# A nanobody against the tryptophan site of a DUF5348 protein

A tryptophan on a β-strand, followed directly by a tyrosine, was the landmark of this site on a DUF5348 domain-containing protein from Geobacteraceae. The binder was a 120-residue nanobody, numbered here sequentially along its chain. All structures and binding effects were computed, and none was measured.

Target sequence: MNMEKLDVQTYSGFKADERPVSFSLGERSLQVREIVDRWYDVDHNYYKVLADDGKSYLLRHDLNADAWELVETNAGD

Starting nanobody: QVQLQESGGGLVQAGGSLRLSCAASGSLEGLLQMGWYRQAPGKQRELVAAINNGGGTLYANSVKGRFTISRDNAANTVYLQMNSLKPEDTAVYYCNVVIEIAPGTLRNYWGQGTQVTVSS

Predicted starting complex, target first:
């Protein structure tokens, strides 16, 4: 199964501390208002974010592919 | 050096429950996360559940609603309550901790694993 690529803009003051600042869902562009939580997997980093549309999203960064995907909308209710 | 000691695995009938425990000891400065992975024969190891320092939890979709991860911060012990077990949950379960050993440098530590077998 091919993973669906998500366009994510990131910020890092340090190479390994990359964090999402905005992302696109289809034609919508969303700003990250807050990184609510985060988790580490071996090959993936997870971010639960609150976006400027008022919704929470679970984003995943595939570290090997340097690609992002949307894991879940309305994450962690 | 970090040591992880898992316990609580075993044989159980489908629909049953097990509780896994993992005590971490040693050099735990920089600990960011504790969690559980599993590996079934012929399959890749997969993340089952994680709990971070703030108490936030993450679950694999296949176990949501059935498994609950929790942590005793004073004892550096993580638990996995596994309910409504299915034969597809059969695997070796590994305790995992993630430690920031230097700024921006993370290291994973693993337990020896405990076998969980769910019979139909």
């Amino acid at each position: 199964m091919n993973m669906e690529k998500l366009d994510v803009q990131t910020y890092s003051g340090f190479k390994a501390d990359e964090r999402p600042v905005s992302f696109s869902l289809g034609e919508r562009s969303l700003q990250v208002r807050e990184i609510v939580d985060r988790w580490y997997d071996v090959d993936h980093n997870y971010y639960k974010v609150l976006a400027d549309d008022g919704k929470s999203y679970l984003l995943r960064h595939d570290l090997n592919a340097d690609a992002w995907e949307l894991v879940e909308t309305n994450a962690g209710d | 050096q970090v040591q992880l000691q898992e316990s609580g695995g075993g044989l159980v009938q489908a629909g049953g429950s097990l509780r896994l425990s993992c005590a971490a000891s040693g050099s735990l400065e920089g600990l960011l996360q504790m969690g559980w992975y599993r590996q079934a024969p012929g399959k890749q190891r997969e993340l089952v559940a994680a709990i971070n320092n703030g108490g936030g939890t993450l679950y694999a979709n296949s176990v949501k609603g059935r498994f609950t991860i929790s942590r005793d911060n004073a004892a550096n012990t993580v638990y996995l309550q596994m309910n409504s077990l299915k034969p597809e949950d059969t695997a070796v379960y590994y305790c995992n901790v993630v430690i920031e050993i230097a700024p921006g440098t993370l290291r994973n530590y693993w337990g020896q694993g405990t076998q969980v077998t769910v019979s139909s």

In the starting model, the nanobody's CDR2 lay against target W39, while CDR1 and CDR3 gathered around target Y40. Framework residues Y37, L47 and W110 covered target D41 and V42, and framework K64 formed a salt bridge with target E72. Each mutant was compared with the parent sequence, meaning the best design up to that point. Substitutions always refer to the nanobody.

## The target's aromatic side chains

The first mutant was L58G+V98D+G104S. Nanobody L58 had rested on target W39, Y46 and L58, V98 had leaned on target Y40, and G104 had no steady partner. Much weaker binding was computed, and the mutant could not be placed reliably. Removing one hydrophobic side chain and making another charged probably undermined the packing on both aromatic residues.

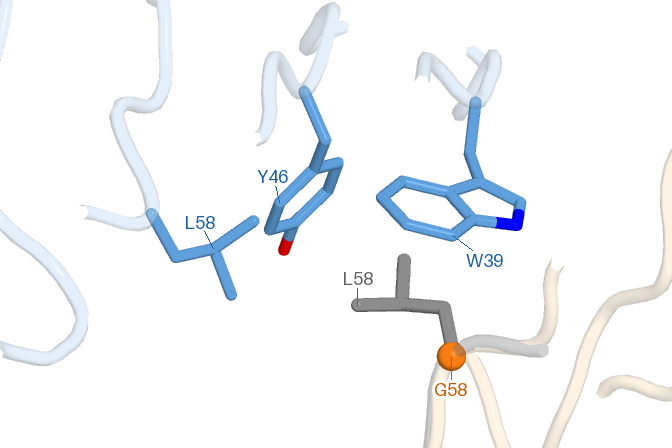
L58G on the parent pose beside target W39, Y46 and L58, with the old side chain gray, the new one orange and target residues blue. The close-ups each come from a single predicted structure, whose polar contacts are dashed; only those that persist from model to model count as bonds in the text.

L32I+G104A changed a CDR1 leucine that lay against target Y40, along with the free CDR3 glycine. Predicted binding was essentially unchanged, and the parent was kept. I32 still met Y40, and A104 only grazed target D17. One aliphatic side chain could apparently stand in for another at position 32.

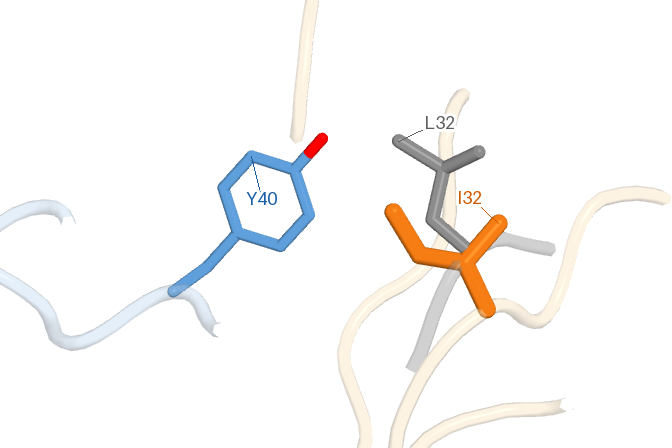
L32I beside target Y40.

In L31V+G56S+L58F, L31 had no regular contact, G56 had hydrogen-bonded through its backbone to target W39, and L58 had sat on the hydrophobic patch beside it. The modelled complex appeared less stable than the parent's. S56 kept the backbone bond and added one to target D37, while F58 reached target W39 and Y46 but missed target L58. A flat ring may have fitted this patch less well than leucine.

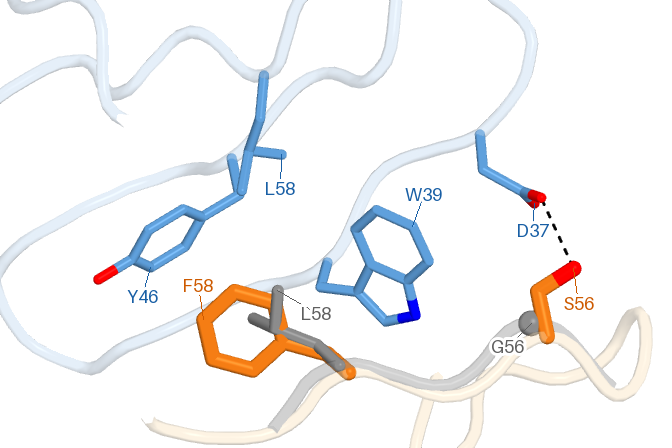
L58F and G56S with target D37, W39, Y46 and L58.

## CDR2 along the target strand

N52Y+L58I+V98W replaced the residues on the hydrophobic patch and on target Y40, together with N52. This asparagine had hydrogen-bonded to target D37 and the backbone of R38 while lying against W39. The calculation gave much weaker binding and no dependable pose. Tyrosine probably could not reproduce the bonds of a compact amide, though the other substitutions may have contributed.

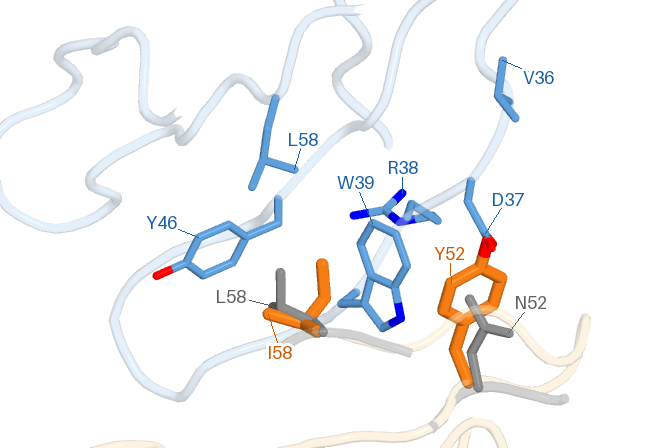
N52Y and L58I on the parent pose, with target V36, D37, R38, W39, Y46 and L58.

N52V+T57L altered the same asparagine and a threonine that had only brushed target W39. Binding was predicted to be severely impaired, and the position of the nanobody was uncertain. Valine is close to asparagine in size but has no side-chain donor or acceptor, suggesting that polarity mattered here.

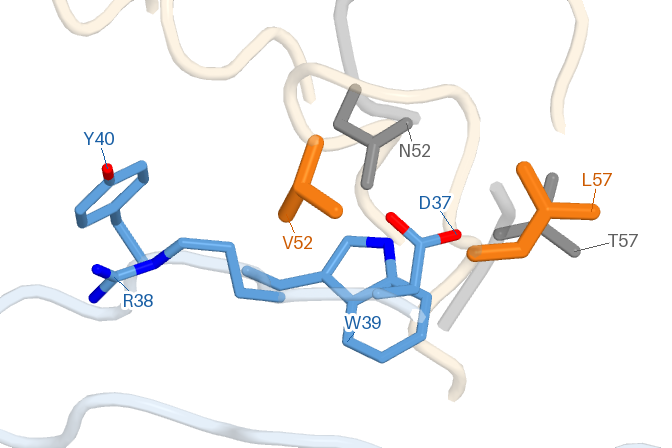
N52V and T57L on the parent pose, with target D37, R38, W39 and Y40.

L32E+L58I+N108K changed the leucines on target Y40 and W39, plus a CDR3 asparagine at the fringe of target V42. The complex appeared less stable in the model. E32 lost steady contact, I58 no longer reached target L58, and K108 hydrogen-bonded to the backbone of target D41. The new bond apparently did not repay the lost hydrophobic packing.

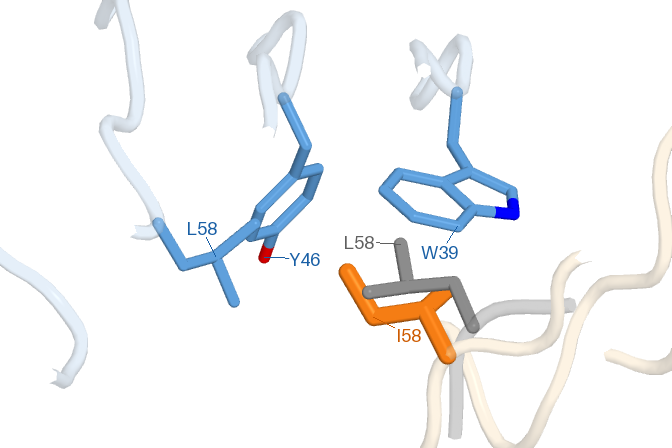
L58I beside target W39, Y46 and L58.

N52Y+V98L+G104V combined substitutions at the strand-binding asparagine, the valine on target Y40 and the free glycine. Computed binding was far weaker, with no trustworthy arrangement of the chains. Nanobody L58 was intact this time, which strengthened the suspicion of Y52 without clearing L98 or V104.

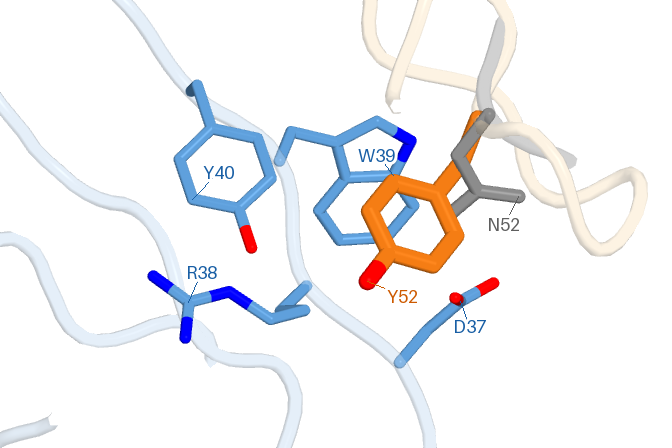
N52Y on the parent pose, with target D37, R38, W39 and Y40.

## The CDR2 and CDR3 loops

L58S+G104D put polar residues in place of the leucine on target W39, Y46 and L58 and the glycine that touched nothing steadily. Predicted binding was impaired. The nanobody adopted a different pose, in which D104 formed salt bridges with target R19 and R38 and paired with the backbone of I35, while S58 merely skimmed target Q9. Losing the leucine may have released the original pose while the aspartate favored another.

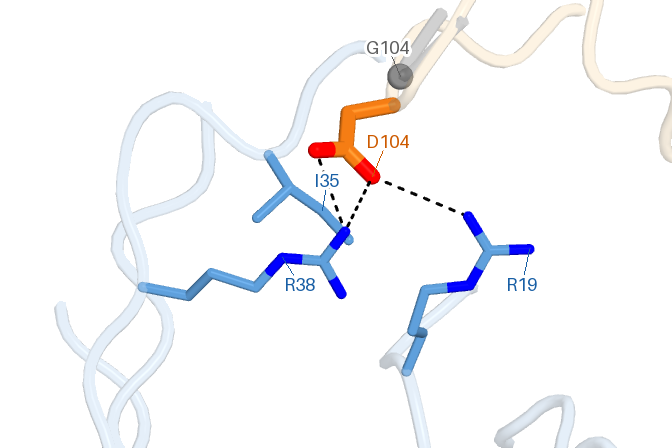
G104D with target R19, I35 and R38, the parent nanobody laid onto the mutant's pose.

G56A+L106F enlarged the glycine bonded to target W39 and a CDR3 leucine on target Y40. The computed complex looked less stable than the parent's. Yet A56 kept the backbone bond and packed against target D37 and W39, and F106 stayed on Y40. The contacts did not explain the loss.

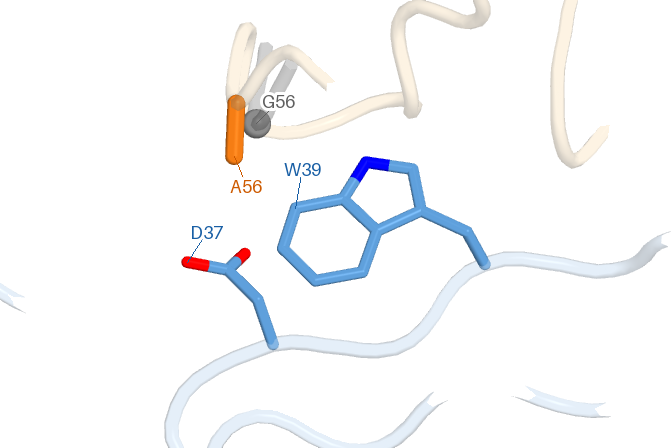
G56A beside target D37 and W39.

G56N+L58W added bulk at two CDR2 positions that had both touched target W39. Much weaker binding was calculated, and no reliable pose emerged. The larger side chains may have crowded the tryptophan, or the loop may have needed a backbone conformation that glycine adopts most easily.

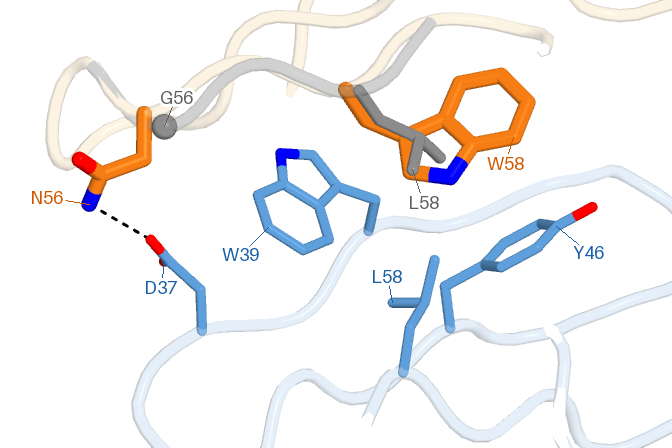
L58W and G56N with target D37, W39, Y46 and L58.

## The margins of the interface

A50V+T57Y+N108F changed three residues with only glancing contacts, A50 and T57 to target W39 and N108 to target V42. The complex showed improved binding in the prediction, and this mutant became the parent sequence.

V50 now packed against target W39, and F108 covered target Y40, D41 and V42. Y57 lay along the target's C-terminal tail at A75, G76 and D77, with a backbone-to-backbone hydrogen bond to G76. The pose shifted: nanobody Y59 and N61 bonded to target N74 and nanobody L58 reached target A75, although it left target L58 and nanobody Y37 left target V42. Filling out loose contacts and engaging the tail probably helped, but no single substitution could be credited.

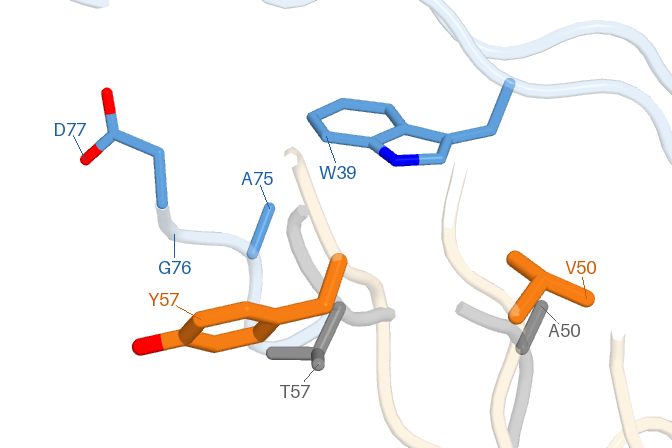
T57Y and A50V with target W39, A75, G76 and D77.

On this parent, N52Y+F108Y replaced the asparagine bonded to target D37 and R38 and added a hydroxyl to the ring over target Y40, D41 and V42. The predicted complex appeared far less stable and had no well-defined pose. Earlier Y52 mutants had behaved alike, so little could be inferred about Y108.

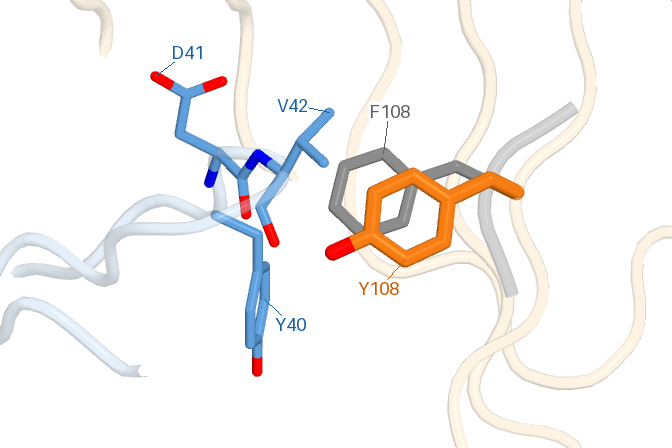
F108Y on the parent pose, with target Y40, D41 and V42.

G56V+L58W+P103S changed the glycine bonded to target W39, the leucine now touching target W39, Y46, N74 and A75, and a proline with no steady partner. Computed binding fell sharply, and the mutant could not be docked with confidence. Crowding in CDR2 was again a plausible cause.

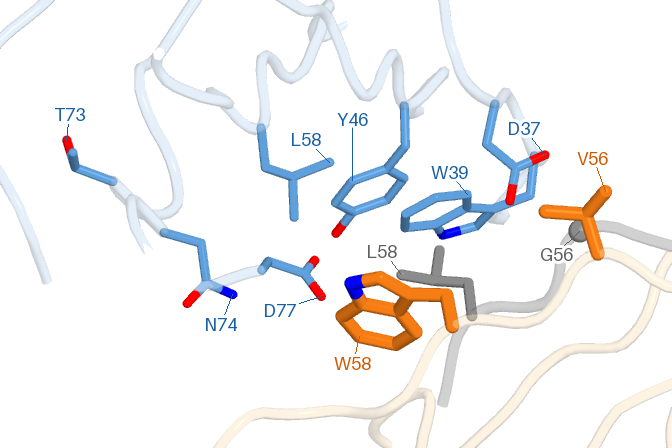
L58W and G56V with target D37, W39, Y46, L58, T73, N74 and D77.

N52I+G56L+Y57M replaced both CDR2 residues that hydrogen-bonded to the target strand, as well as the tyrosine on the tail. Binding was predicted to be greatly impaired, with no credible pose. Isoleucine could not supply the amide's hydrogen bonds, and the other two substitutions may have disturbed the loop further.

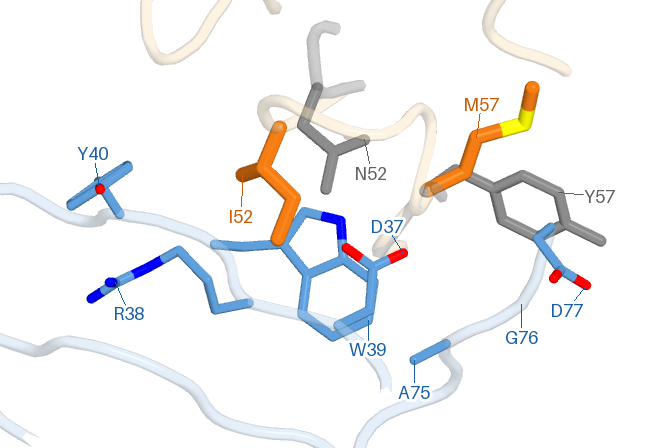
Y57M and N52I on the parent pose, with target D37 to Y40 and A75 to D77.

L32V+Y57W shortened the side chain on target Y40 and enlarged the ring on target A75, G76 and D77. The modelled complex appeared more stable, and this mutant became the parent sequence.

V32 still touched target Y40. W57 kept the backbone bond to target G76 and extended its packing to N74. Nanobody L58 regained target L58, and the backbone of nanobody A60 bonded to target N74 as N61 let go. The broader indole ring plausibly seated the tail better, although V32 may have shared in the gain.

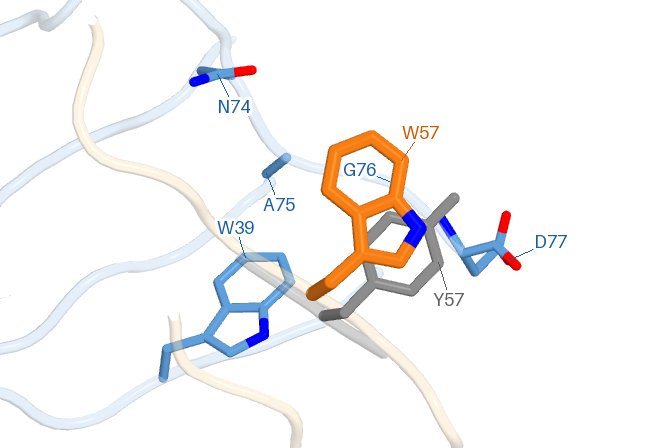
Y57W with target W39, N74, A75, G76 and D77.

## The strand, the loop and the tail

Q33R+V50R+Y59R introduced three arginines. Q33 had lain against target W39 and Y40 and bonded to the Y40 backbone, V50 had touched target W39, and Y59 had paired with target N74. Far weaker binding was computed, and the pose was unresolved. Despite the nearby target aspartates, long charged side chains probably suited these packed positions poorly.

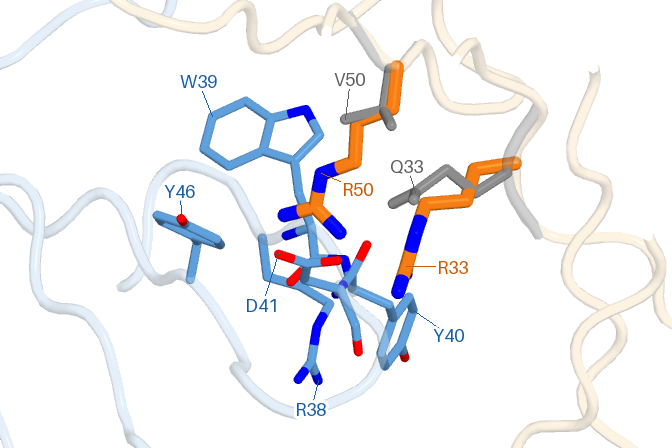
Q33R and V50R on the parent pose, with target R38, W39, Y40, D41 and Y46.

N52H+W57V changed the asparagine bonded to target D37 and R38 and the tryptophan spanning the tail. The prediction showed severely impaired binding. H52 rested on target R38 without the former hydrogen bonds, and V57 only grazed target W39. Nanobody L58 also lost target A75, and Y59 lost its bonds to target N74. The hold on both strand and tail seemed to have loosened.

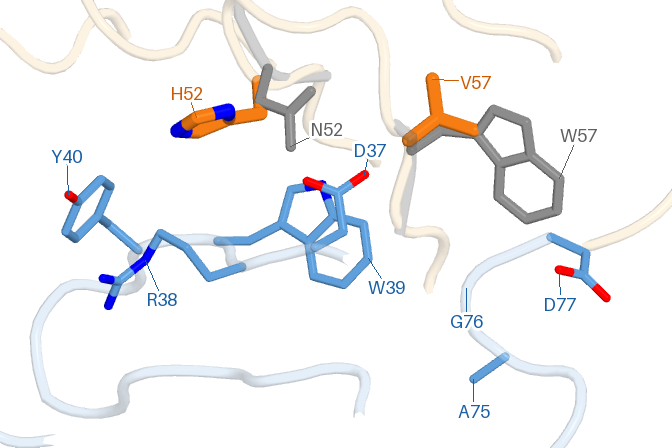
W57V and N52H with target D37 to Y40 and A75 to D77.

G104R+F108I replaced a glycine that brushed target D17 and the ring over target Y40, D41 and V42. The computed complex appeared less stable than the parent's. R104 packed against target F14 and D17, and nanobody N61 regained its bond to target N74, but I108 touched only target V42. The shorter, branched side chain probably could not span the surface that phenylalanine had covered.

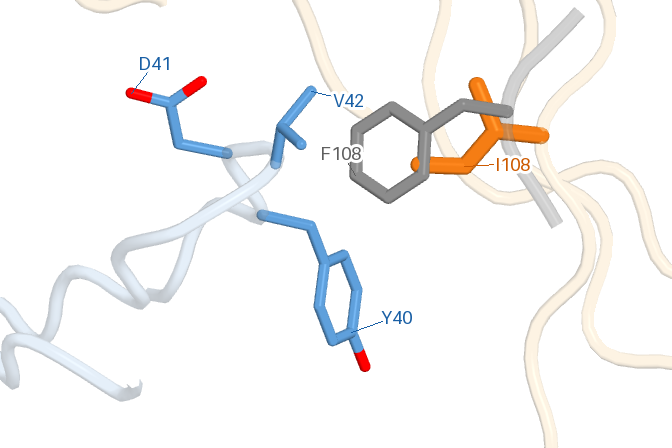
F108I beside target Y40, D41 and V42.

## What the target wants from a binder

The best design was the L32V+Y57W mutant, which differed from the start by L32V+A50V+T57W+N108F. It was predicted to bind far better than the starting nanobody, with a confidently modelled interface.

Final nanobody: QVQLQESGGGLVQAGGSLRLSCAASGSLEGLVQMGWYRQAPGKQRELVAVINNGGGWLYANSVKGRFTISRDNAANTVYLQMNSLKPEDTAVYYCNVVIEIAPGTLRFYWGQGTQVTVSS

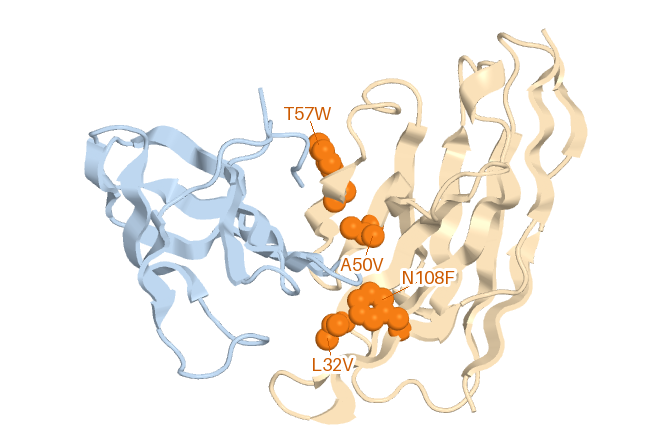
The whole final complex, with the target pale blue, the nanobody pale orange and side chains that differ from the start as orange spheres.

The predictions favored a binder that enclosed target W39 and Y40 and hydrogen-bonded along their strand. On the W39 side, this meant asparagine at nanobody position 52, glycine at 56 and leucine at 58, with valine at 50. Every mutant that altered 52, 56 or 58 fared worse, although each also carried other substitutions.

Around target Y40, the favored designs kept Q33, V98 and L106, with an aliphatic residue at 32 and a phenylalanine at 108 that also reached target D41 and V42. At 57 they had a large aromatic residue, tryptophan in the best design, lying along target N74 to D77 while the nanobody backbone bonded to that tail.

The predictions argued against bulk at 52 and 56, against a small side chain at 57 once the tail was engaged, and against charges at packed positions such as 32, 33, 50 and 98. An added hydrogen bond or salt bridge was not enough in mutants that also gave up hydrophobic packing.